# Substitutions in a nanobody against RCC1 and BTB domain-containing protein 1-like

The target is RCC1 and BTB domain-containing protein 1-like from Cloeon dipterum, possibly a single domain of it.

Target sequence: MRCAVFRAMFLGNWKESNESEQIIEHHSYDAFFAFLKYFYTNEVDLQSDLALELFALAHFYQMTDLQKECLKIIKRGVTVENAASIYDKAVLLAAEELKELVLKFCMEHLAGIVNSDGFKLWNGDVAKDFVLHAAQQGAFKK

Starting nanobody, numbered sequentially: DVQLVESGGGLVQPGGSLRLSCAASESTFSRSIVAWYRQGPGEQRELVAVIDSGGNPAYADSVKGRFTISRDNAKNMVYLLMSNLRPEDTAVYYCNRLLREPWGQGTQVTVSS

Folding the sequences together gives this model.
């Protein structure tokens, strides 16, 4: 939990511009602390908590490299039980890359997804968004 | 469970201003990342502003430059100052820890000409 270790490990992914480094420094405490908690506790609720929170921060604060790392973690943790909930959050964030990732998984496991608790909690707008994007990728043959 | 109470909504004319409040009952709220969301008539709920534990804000493009999120950790309060309001800002506004459930009742903001 040393600032020097934090900067070495975390800021190495965002050495693209001077402004990006300043933004990362101010917001990196929350993002890094959440990542560090995940890394050291070995306890992860990938369905709902750490990786998605980190992704939301990275997305809203435009930390592109952290965004990509979070997407890798989320991709490893997507399940039939959590994919619908993750899709709902991707819509909430207007996070197209996350939405595309989860959509692909949902299409591959559609029967399980429609029976999941997360799917039952979708409002009509999320369901419409899902169906339209799935149709564009060939989920429903004409 | 942390209880979050939204308040400060109301009817306002276009171009007007309004300040929403989000009150929490627990001190751990000061270490949380807090977000304001909104859901307009027939629209998806969307995240509009975020503030981290250090007070650093971020905004959706649709509200950038018009809305200001702030926090007072001593009082466990988060605020959303909305300026230059438009009819499109009409919505129920919710506050919550980032990406957490459940949702509160929200506070209605109506911008009418």
């Amino acid at each position: 939990m040393r600032c020097a270790v934090f900067r070495a490990m975390f800021l190495g992914n965002w050495k693209e511009s001077n402004e990006s480094e300043q933004i990362i420094e101010h917001h990196s405490y929350d993002a890094f602390f959440a990542f560090l908690k995940y890394f050291y506790t070995n306890e992860v609720d990938l369905q709902s908590d750490l990786a998605l929170e980190l992704f939301a921060l990275a997305h809203f604060y435009q930390m592109t490299d952290l965004q990509k790392e979070c997407l890798k973690i989320i991709k490893r943790g997507v399940t039939v039980e959590n994919a619908a909930s993750i899709y709902d959050k991707a819509v909430l964030l207007a996070a197209e890359e996350l939405k595309e990732l989860v959509l692909k998984f949902c299409m591959e496991h559609l029967a399980g997804i429609v029976n999941s608790d997360g799917f039952k909690l979708w409002n009509g707008d999320v369901a419409k968004d899902f169906v339209l994007h799935a149709a564009q990728q060939g989920a429903f043959k004409k | 469970d942390v209880q979050l109470v939204e308040s400060g909504g109301g009817l306002v004319q276009p171009g007007g201003s309004l300040r929403l409040s989000c009150a929490a009952s627990e001190s751990t709220f000061s270490r949380s990342i807090v977000a304001w969301y909104r859901q307009g008539p027939g629209e998806q709920r969307e995240l509009v502003a975020v503030i981290d534990s250090g007070g650093n804000p971020a905004y959706a493009d649709s509200v950038k430059g018009r809305f200001t999120i702030s926090r007072d950790n001593a009082k466990n309060m988060v605020y959303l100052l909305m300026s230059n309001l438009r009819p499109e800002d009409t919505a129920v506004y919710y506050c919550n820890r980032l990406l957490r459930e459940p949702w509160g009742q929200g506070t209605q903001v109506t911008v009418s000409s």

All structures and binding effects here, however plausible, are computed predictions rather than measurements.

## Trial 1: tryptophan in place of Ile33

With tryptophan in place of Ile33, the interface was predicted to be less stable than in the starting design, the first baseline. This CDR1 isoleucine had rested against the target's Leu57, whereas the variant could not be placed reliably. The indole ring was probably too bulky.

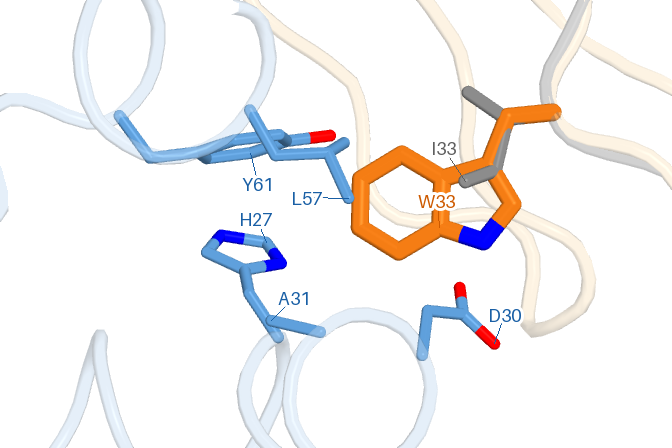
Tryptophan (orange) in place of Ile33 (gray), overlaid on the baseline pose near target His27, Asp30 and Leu57 (blue). Throughout, dashed lines are the polar contacts of just the one model drawn; the text goes by what most predictions agree on, which may be fewer bonds.

## Trial 2: phenylalanine in place of Arg100

Introduced into CDR3, phenylalanine in place of Arg100 compromised the predicted affinity. The arginine had formed a salt bridge with the target's Glu53, and without it the binding mode became uncertain. An uncharged ring presumably made a poor partner for this acidic patch.

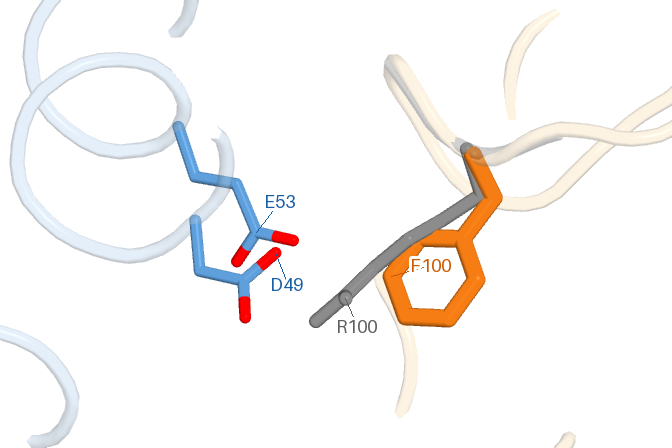
Phenylalanine in place of Arg100, overlaid on the baseline pose near target Asp49 and Glu53.

## Trial 3: asparagine in place of Ser53

With asparagine in place of Ser53, the binder was expected to grip the target about as well as before. The CDR2 serine had no lasting contact, and asparagine only grazed the target's Ser17 and Tyr29. Elsewhere, the binder's Ala60 met the target's Phe60. Exchanging small polar residues at the periphery apparently mattered little, and serine stayed.

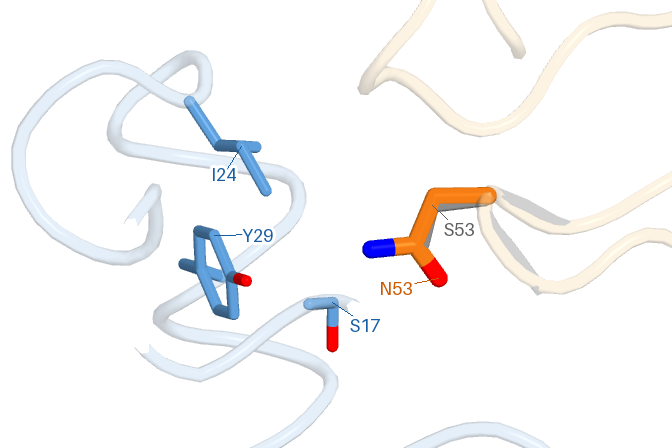
Asparagine in place of Ser53, in the variant's pose near target Ser17 and Tyr29.

## Trial 4: isoleucine in place of Val50

The modelled interface was more stable with isoleucine in place of Val50. Both CDR2 side chains lay against the target's Phe60, although the binder's Leu99 now lost contact with target Ala56. The extra carbon may have filled the space beside the aromatic ring more fully. This variant became the baseline.

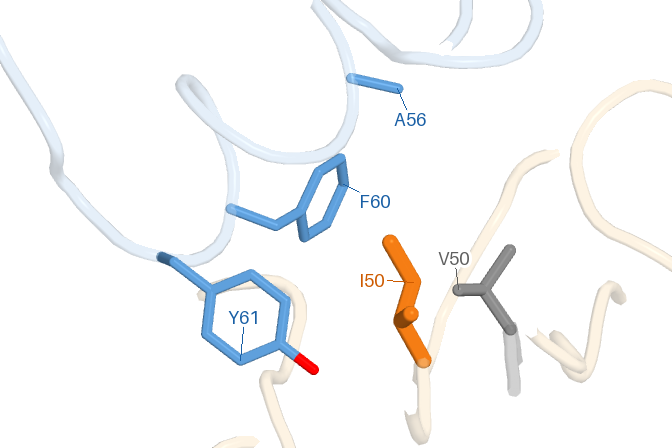
Isoleucine in place of Val50, with target Ala56, Phe60 and Tyr61.

## Trial 5: tyrosine in place of Arg31, tryptophan in place of Ala58

Together, tyrosine in place of Arg31 and tryptophan in place of Ala58 severely compromised the predicted affinity. In CDR1, Arg31 had hydrogen-bonded to the backbone of target Gln22 and touched Ile23. In CDR2, Ala58 had sat against target Phe60 and Tyr61. No dependable complex emerged for the variant. Crowding at position 58 or the lost hydrogen bond could have been responsible.

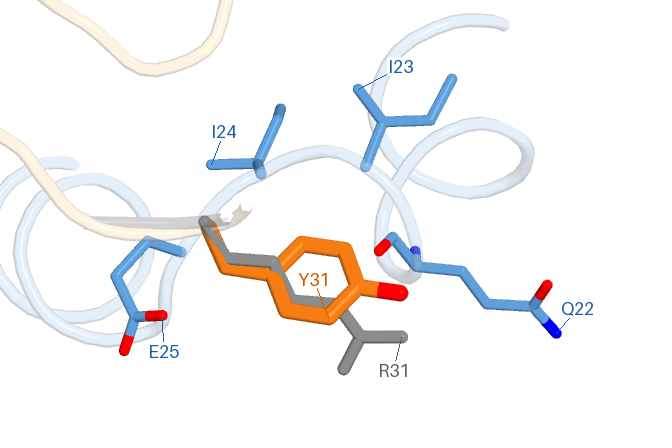
Tyrosine in place of Arg31, overlaid on the baseline pose near target Gln22 and Ile23.

## Trial 6: alanine in place of Ile33, methionine in place of Tyr59

With alanine in place of Ile33 and methionine in place of Tyr59, the binder was predicted to grip less well. Ile33 had contacted the target's Ser28 and Leu57, but alanine scarcely reached Leu57. In CDR2, methionine gave up the tyrosine's faint contact with target Phe60. The binder's Arg100 also lost a hydrogen bond to target His27. Reduced nonpolar contact was a likely cause, though neither substitution was tested alone.

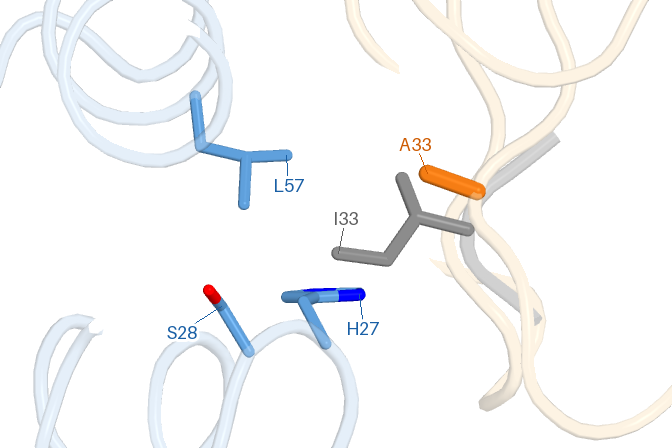
Alanine in place of Ile33, with target His27, Ser28 and Leu57.

## Trial 7: tyrosine in place of Ser32, valine in place of Asn56

The interface gained predicted stability with tyrosine in place of Ser32 and valine in place of Asn56. In CDR1, serine had only brushed the target's Glu25, while tyrosine settled against His27. In CDR2, valine preserved a backbone hydrogen bond to target Tyr61 and added nonpolar contact with it.

Elsewhere, framework Gln44 gained a hydrogen bond to target Asp129, and the binder's Arg100 lost contact with His27. Either substitution might have helped by burying more surface, and both entered the baseline.

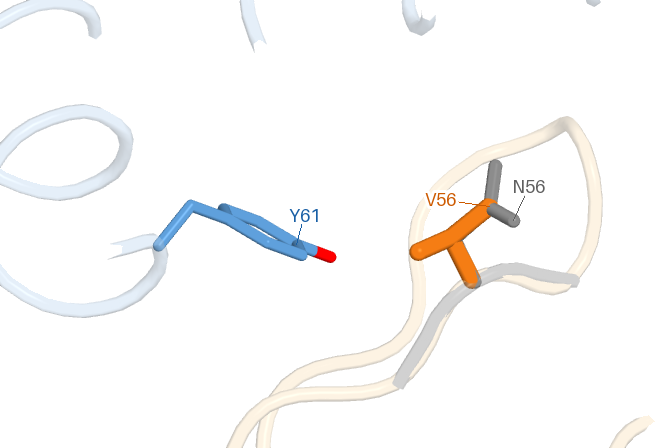
Valine in place of Asn56, in the variant's pose beside target Tyr61.

## Trial 8: tyrosine in place of Asp52

Introduced into CDR2, tyrosine in place of Asp52 lowered the computed affinity. Aspartate had lightly touched the target's Met9 and Tyr61, whereas tyrosine leaned on Met9. That firmer contact did not explain the decline, and aspartate was kept.

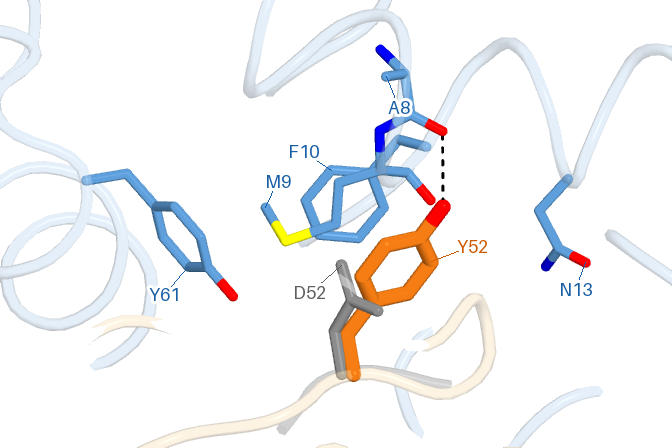
Tyrosine in place of Asp52, with target Met9, Phe10 and Tyr61.

## Trial 9: arginine in place of Leu99

With arginine in place of Leu99, the predicted grip was far weaker. This CDR3 leucine had nestled among the target's Leu52, Glu53, Lys89 and Leu93, and the variant found no convincing position. Burying a long, charged side chain between leucines and beside a lysine was probably costly.

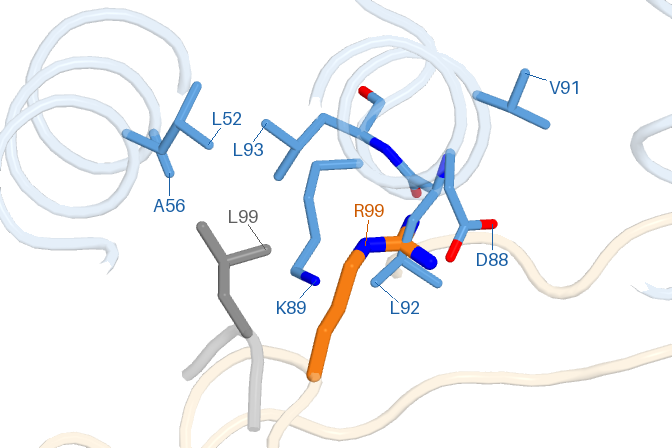
Arginine in place of Leu99, overlaid on the baseline pose near target Leu52, Lys89 and Leu93.

## Trial 10: phenylalanine in place of Arg31

The interface was predicted to be less stable with phenylalanine in place of Arg31. Both residues touched the target's Ile23, so the contacts offered no clear explanation. Aromatic residues had now appeared here in two rejected variants, and arginine remained.

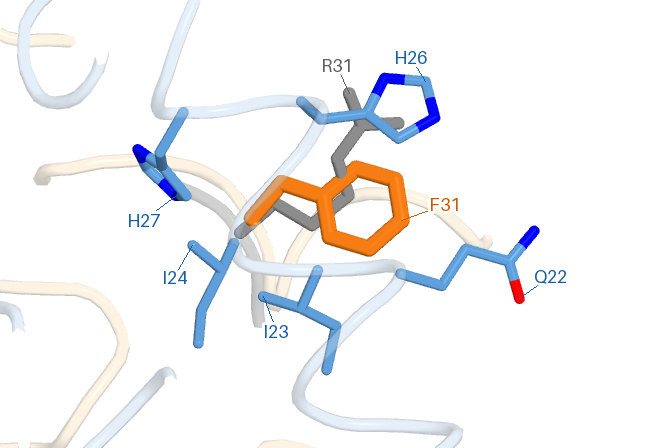
Phenylalanine in place of Arg31, with target Gln22, Ile23 and His27.

## Trial 11: glutamate in place of Leu98

Introduced into CDR3, glutamate in place of Leu98 sharply reduced the expected affinity. Leucine had covered the target's Ala56 and Leu57, while the variant's placement was unresolved. A carboxylate would probably shed water without compensation on this nonpolar surface, and target Glu53 nearby might have repelled it.

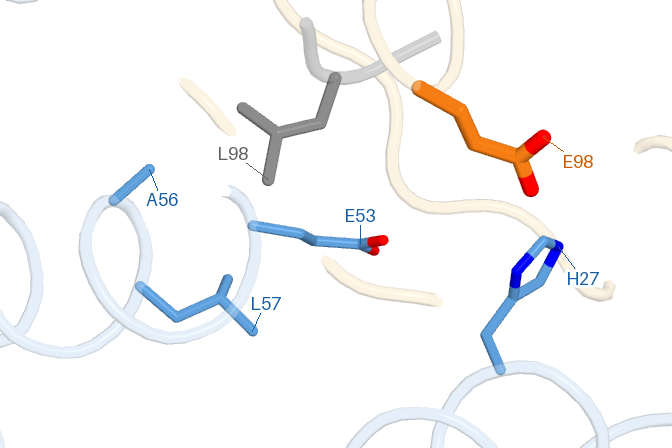
Glutamate in place of Leu98, overlaid on the baseline pose near target Glu53, Ala56 and Leu57.

## Trial 12: valine in place of Ile50, alanine in place of Pro57

With valine in place of Ile50 and alanine in place of Pro57, the modelled grip weakened. Position 50 still met the target's Phe60 and Tyr61, its CDR2 neighbor at 57 still skimmed Tyr61, and the binder's Leu99 regained target Ala56. The contacts revealed no loss. The result agreed with the earlier preference for isoleucine over valine, but removing proline might also have loosened the loop.

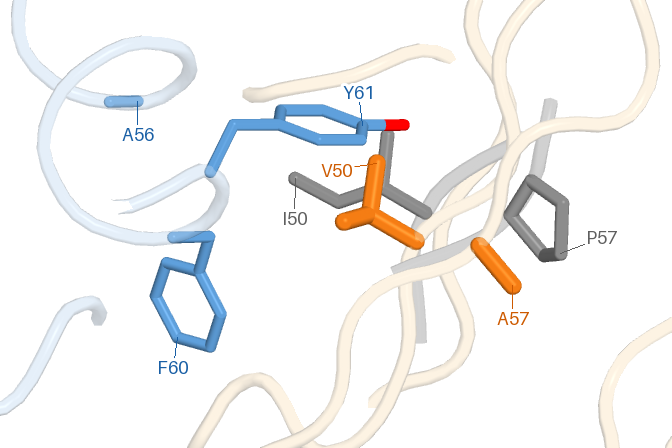
Valine in place of Ile50 and alanine in place of Pro57, with target Phe60 and Tyr61.

## Trial 13: tryptophan in place of Leu99

The predicted interface was far less stable with tryptophan in place of Leu99. The leucine's fit among target Leu52, Glu53, Lys89 and Leu93 gave way to an ill-defined binding mode. Since both arginine and tryptophan fared poorly, the site seemed to limit size, and hydrophobicity alone was not enough.

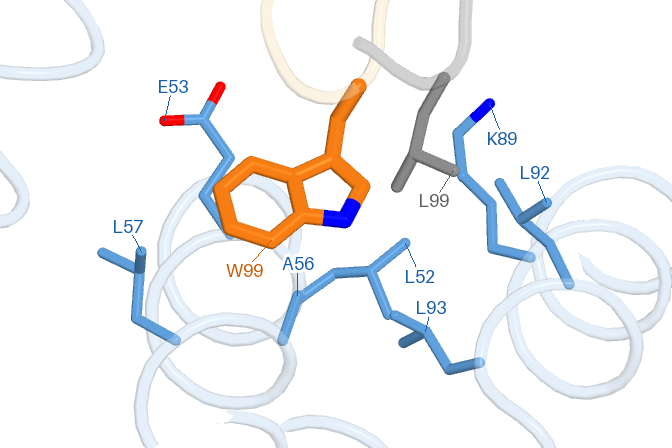
Tryptophan in place of Leu99, with target Leu52, Lys89 and Leu93.

## Trial 14: leucine in place of Ile50

Introduced into the binder, leucine in place of Ile50 improved the predicted affinity. It met the same target residues, Phe60 and Tyr61, but the nanobody shifted on the target. In the new arrangement, the binder's Asp52 hydrogen-bonded to Tyr61, Ser53 hydrogen-bonded to Asp30, and Arg100 paired with Asp49.

Leucine matches isoleucine in size but branches farther from the backbone, so shape may have allowed a better fit. This variant became the baseline.

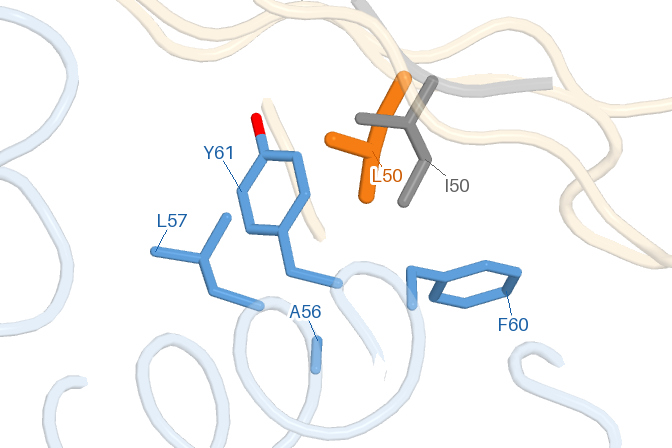
Leucine in place of Ile50, with target Leu57, Phe60 and Tyr61.

## Trial 15: arginine in place of Ile33, glutamine in place of Gly55

With arginine in place of Ile33 and glutamine in place of Gly55, the binder was expected to grip far less well. Ile33 had lain against the target's Asp30, Glu53 and Leu57, and CDR2 Gly55 had just reached His27. The variant could not be positioned with any certainty, despite the acidic residues near the new arginine. It may have fitted poorly over Leu57, or replacing glycine may have strained the loop.

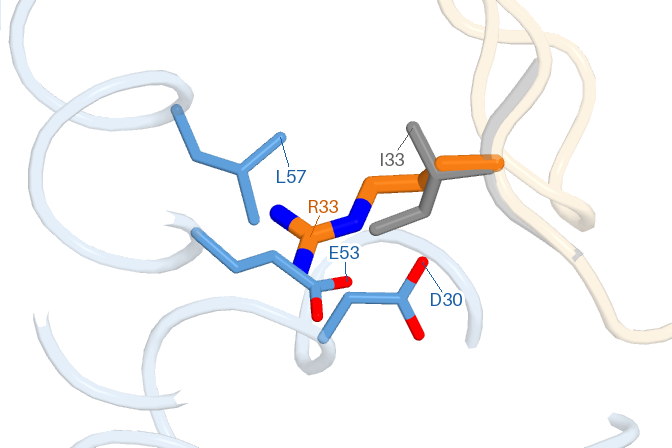
Arginine in place of Ile33, overlaid on the baseline pose near target Asp30, Glu53 and Leu57.

## Trial 16: arginine in place of Asp52, tyrosine in place of Ser53

The interface lost predicted stability with arginine in place of Asp52 and tyrosine in place of Ser53. Asp52 had hydrogen-bonded to target Tyr61 while sitting near the like-charged Asp30. Arginine instead hydrogen-bonded to the backbone of target Ala8, Met9 and Phe10, resting against the latter two. Tyrosine lost the serine's hydrogen bonds to Asp30 and found no lasting partner.

The nanobody also moved. Its Gln44 exchanged a hydrogen bond to target Asp129 for one to the Asp125 backbone, and Val56 lost its nonpolar contact with Tyr61. The losses apparently outweighed the gains, so neither substitution was kept.

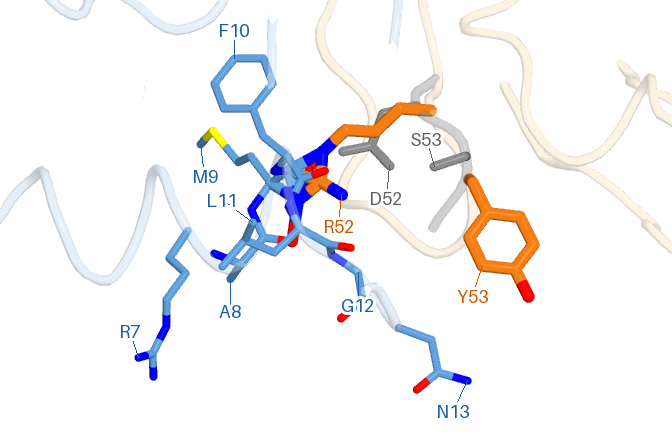
Arginine in place of Asp52 and tyrosine in place of Ser53, in the variant's pose near target Ala8, Met9 and Phe10.

## The resulting design

The best design came from trial 14 and carried Tyr32, Leu50 and Val56. It was predicted to bind far better than the starting nanobody, with moderate confidence in the modelled interface.

Final sequence: DVQLVESGGGLVQPGGSLRLSCAASESTFSRYIVAWYRQGPGEQRELVALIDSGGVPAYADSVKGRFTISRDNAKNMVYLLMSNLRPEDTAVYYCNRLLREPWGQGTQVTVSS

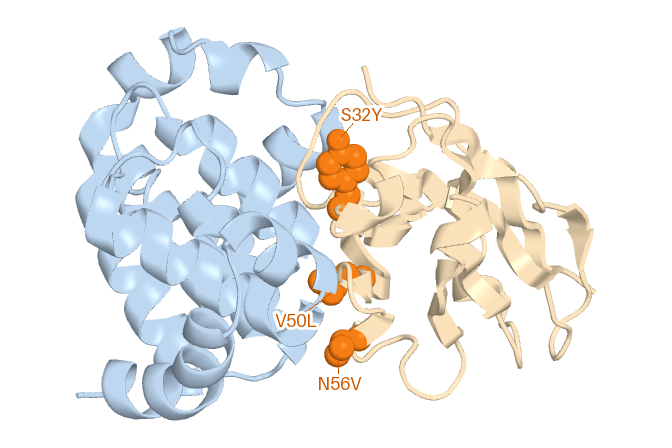
The final complex, with the target pale blue, the binder pale orange and the substituted side chains as orange spheres.

## What this target wants from a binder

The predictions favored medium-sized aliphatic side chains against the target's helices. Binder Leu99 fitted among target Leu52, Lys89 and Leu93, while Leu98 and Ile33 covered Leu57. Against target Phe60 and Tyr61, position 50 did best with leucine, then isoleucine, then valine, alongside Val56 and the small Ala58. Val56 was favored jointly with Tyr32, although the tyrosine was not among the final contacts. Framework Tyr37, Arg45, Leu47 and Trp103 surrounded target Leu92 but were never varied.

Around this core, the models favored keeping polar partners: Arg100 for target Asp49 or Glu53, Asp52 for Tyr61 and Ser53 for Asp30. They argued against tryptophan at binder positions 33 and 99, glutamate at 98, arginine at 99, and aromatic replacements at 31, 52 and 100. Among single substitutions, only modest changes of size and shape within an existing hydrophobic contact improved predicted binding.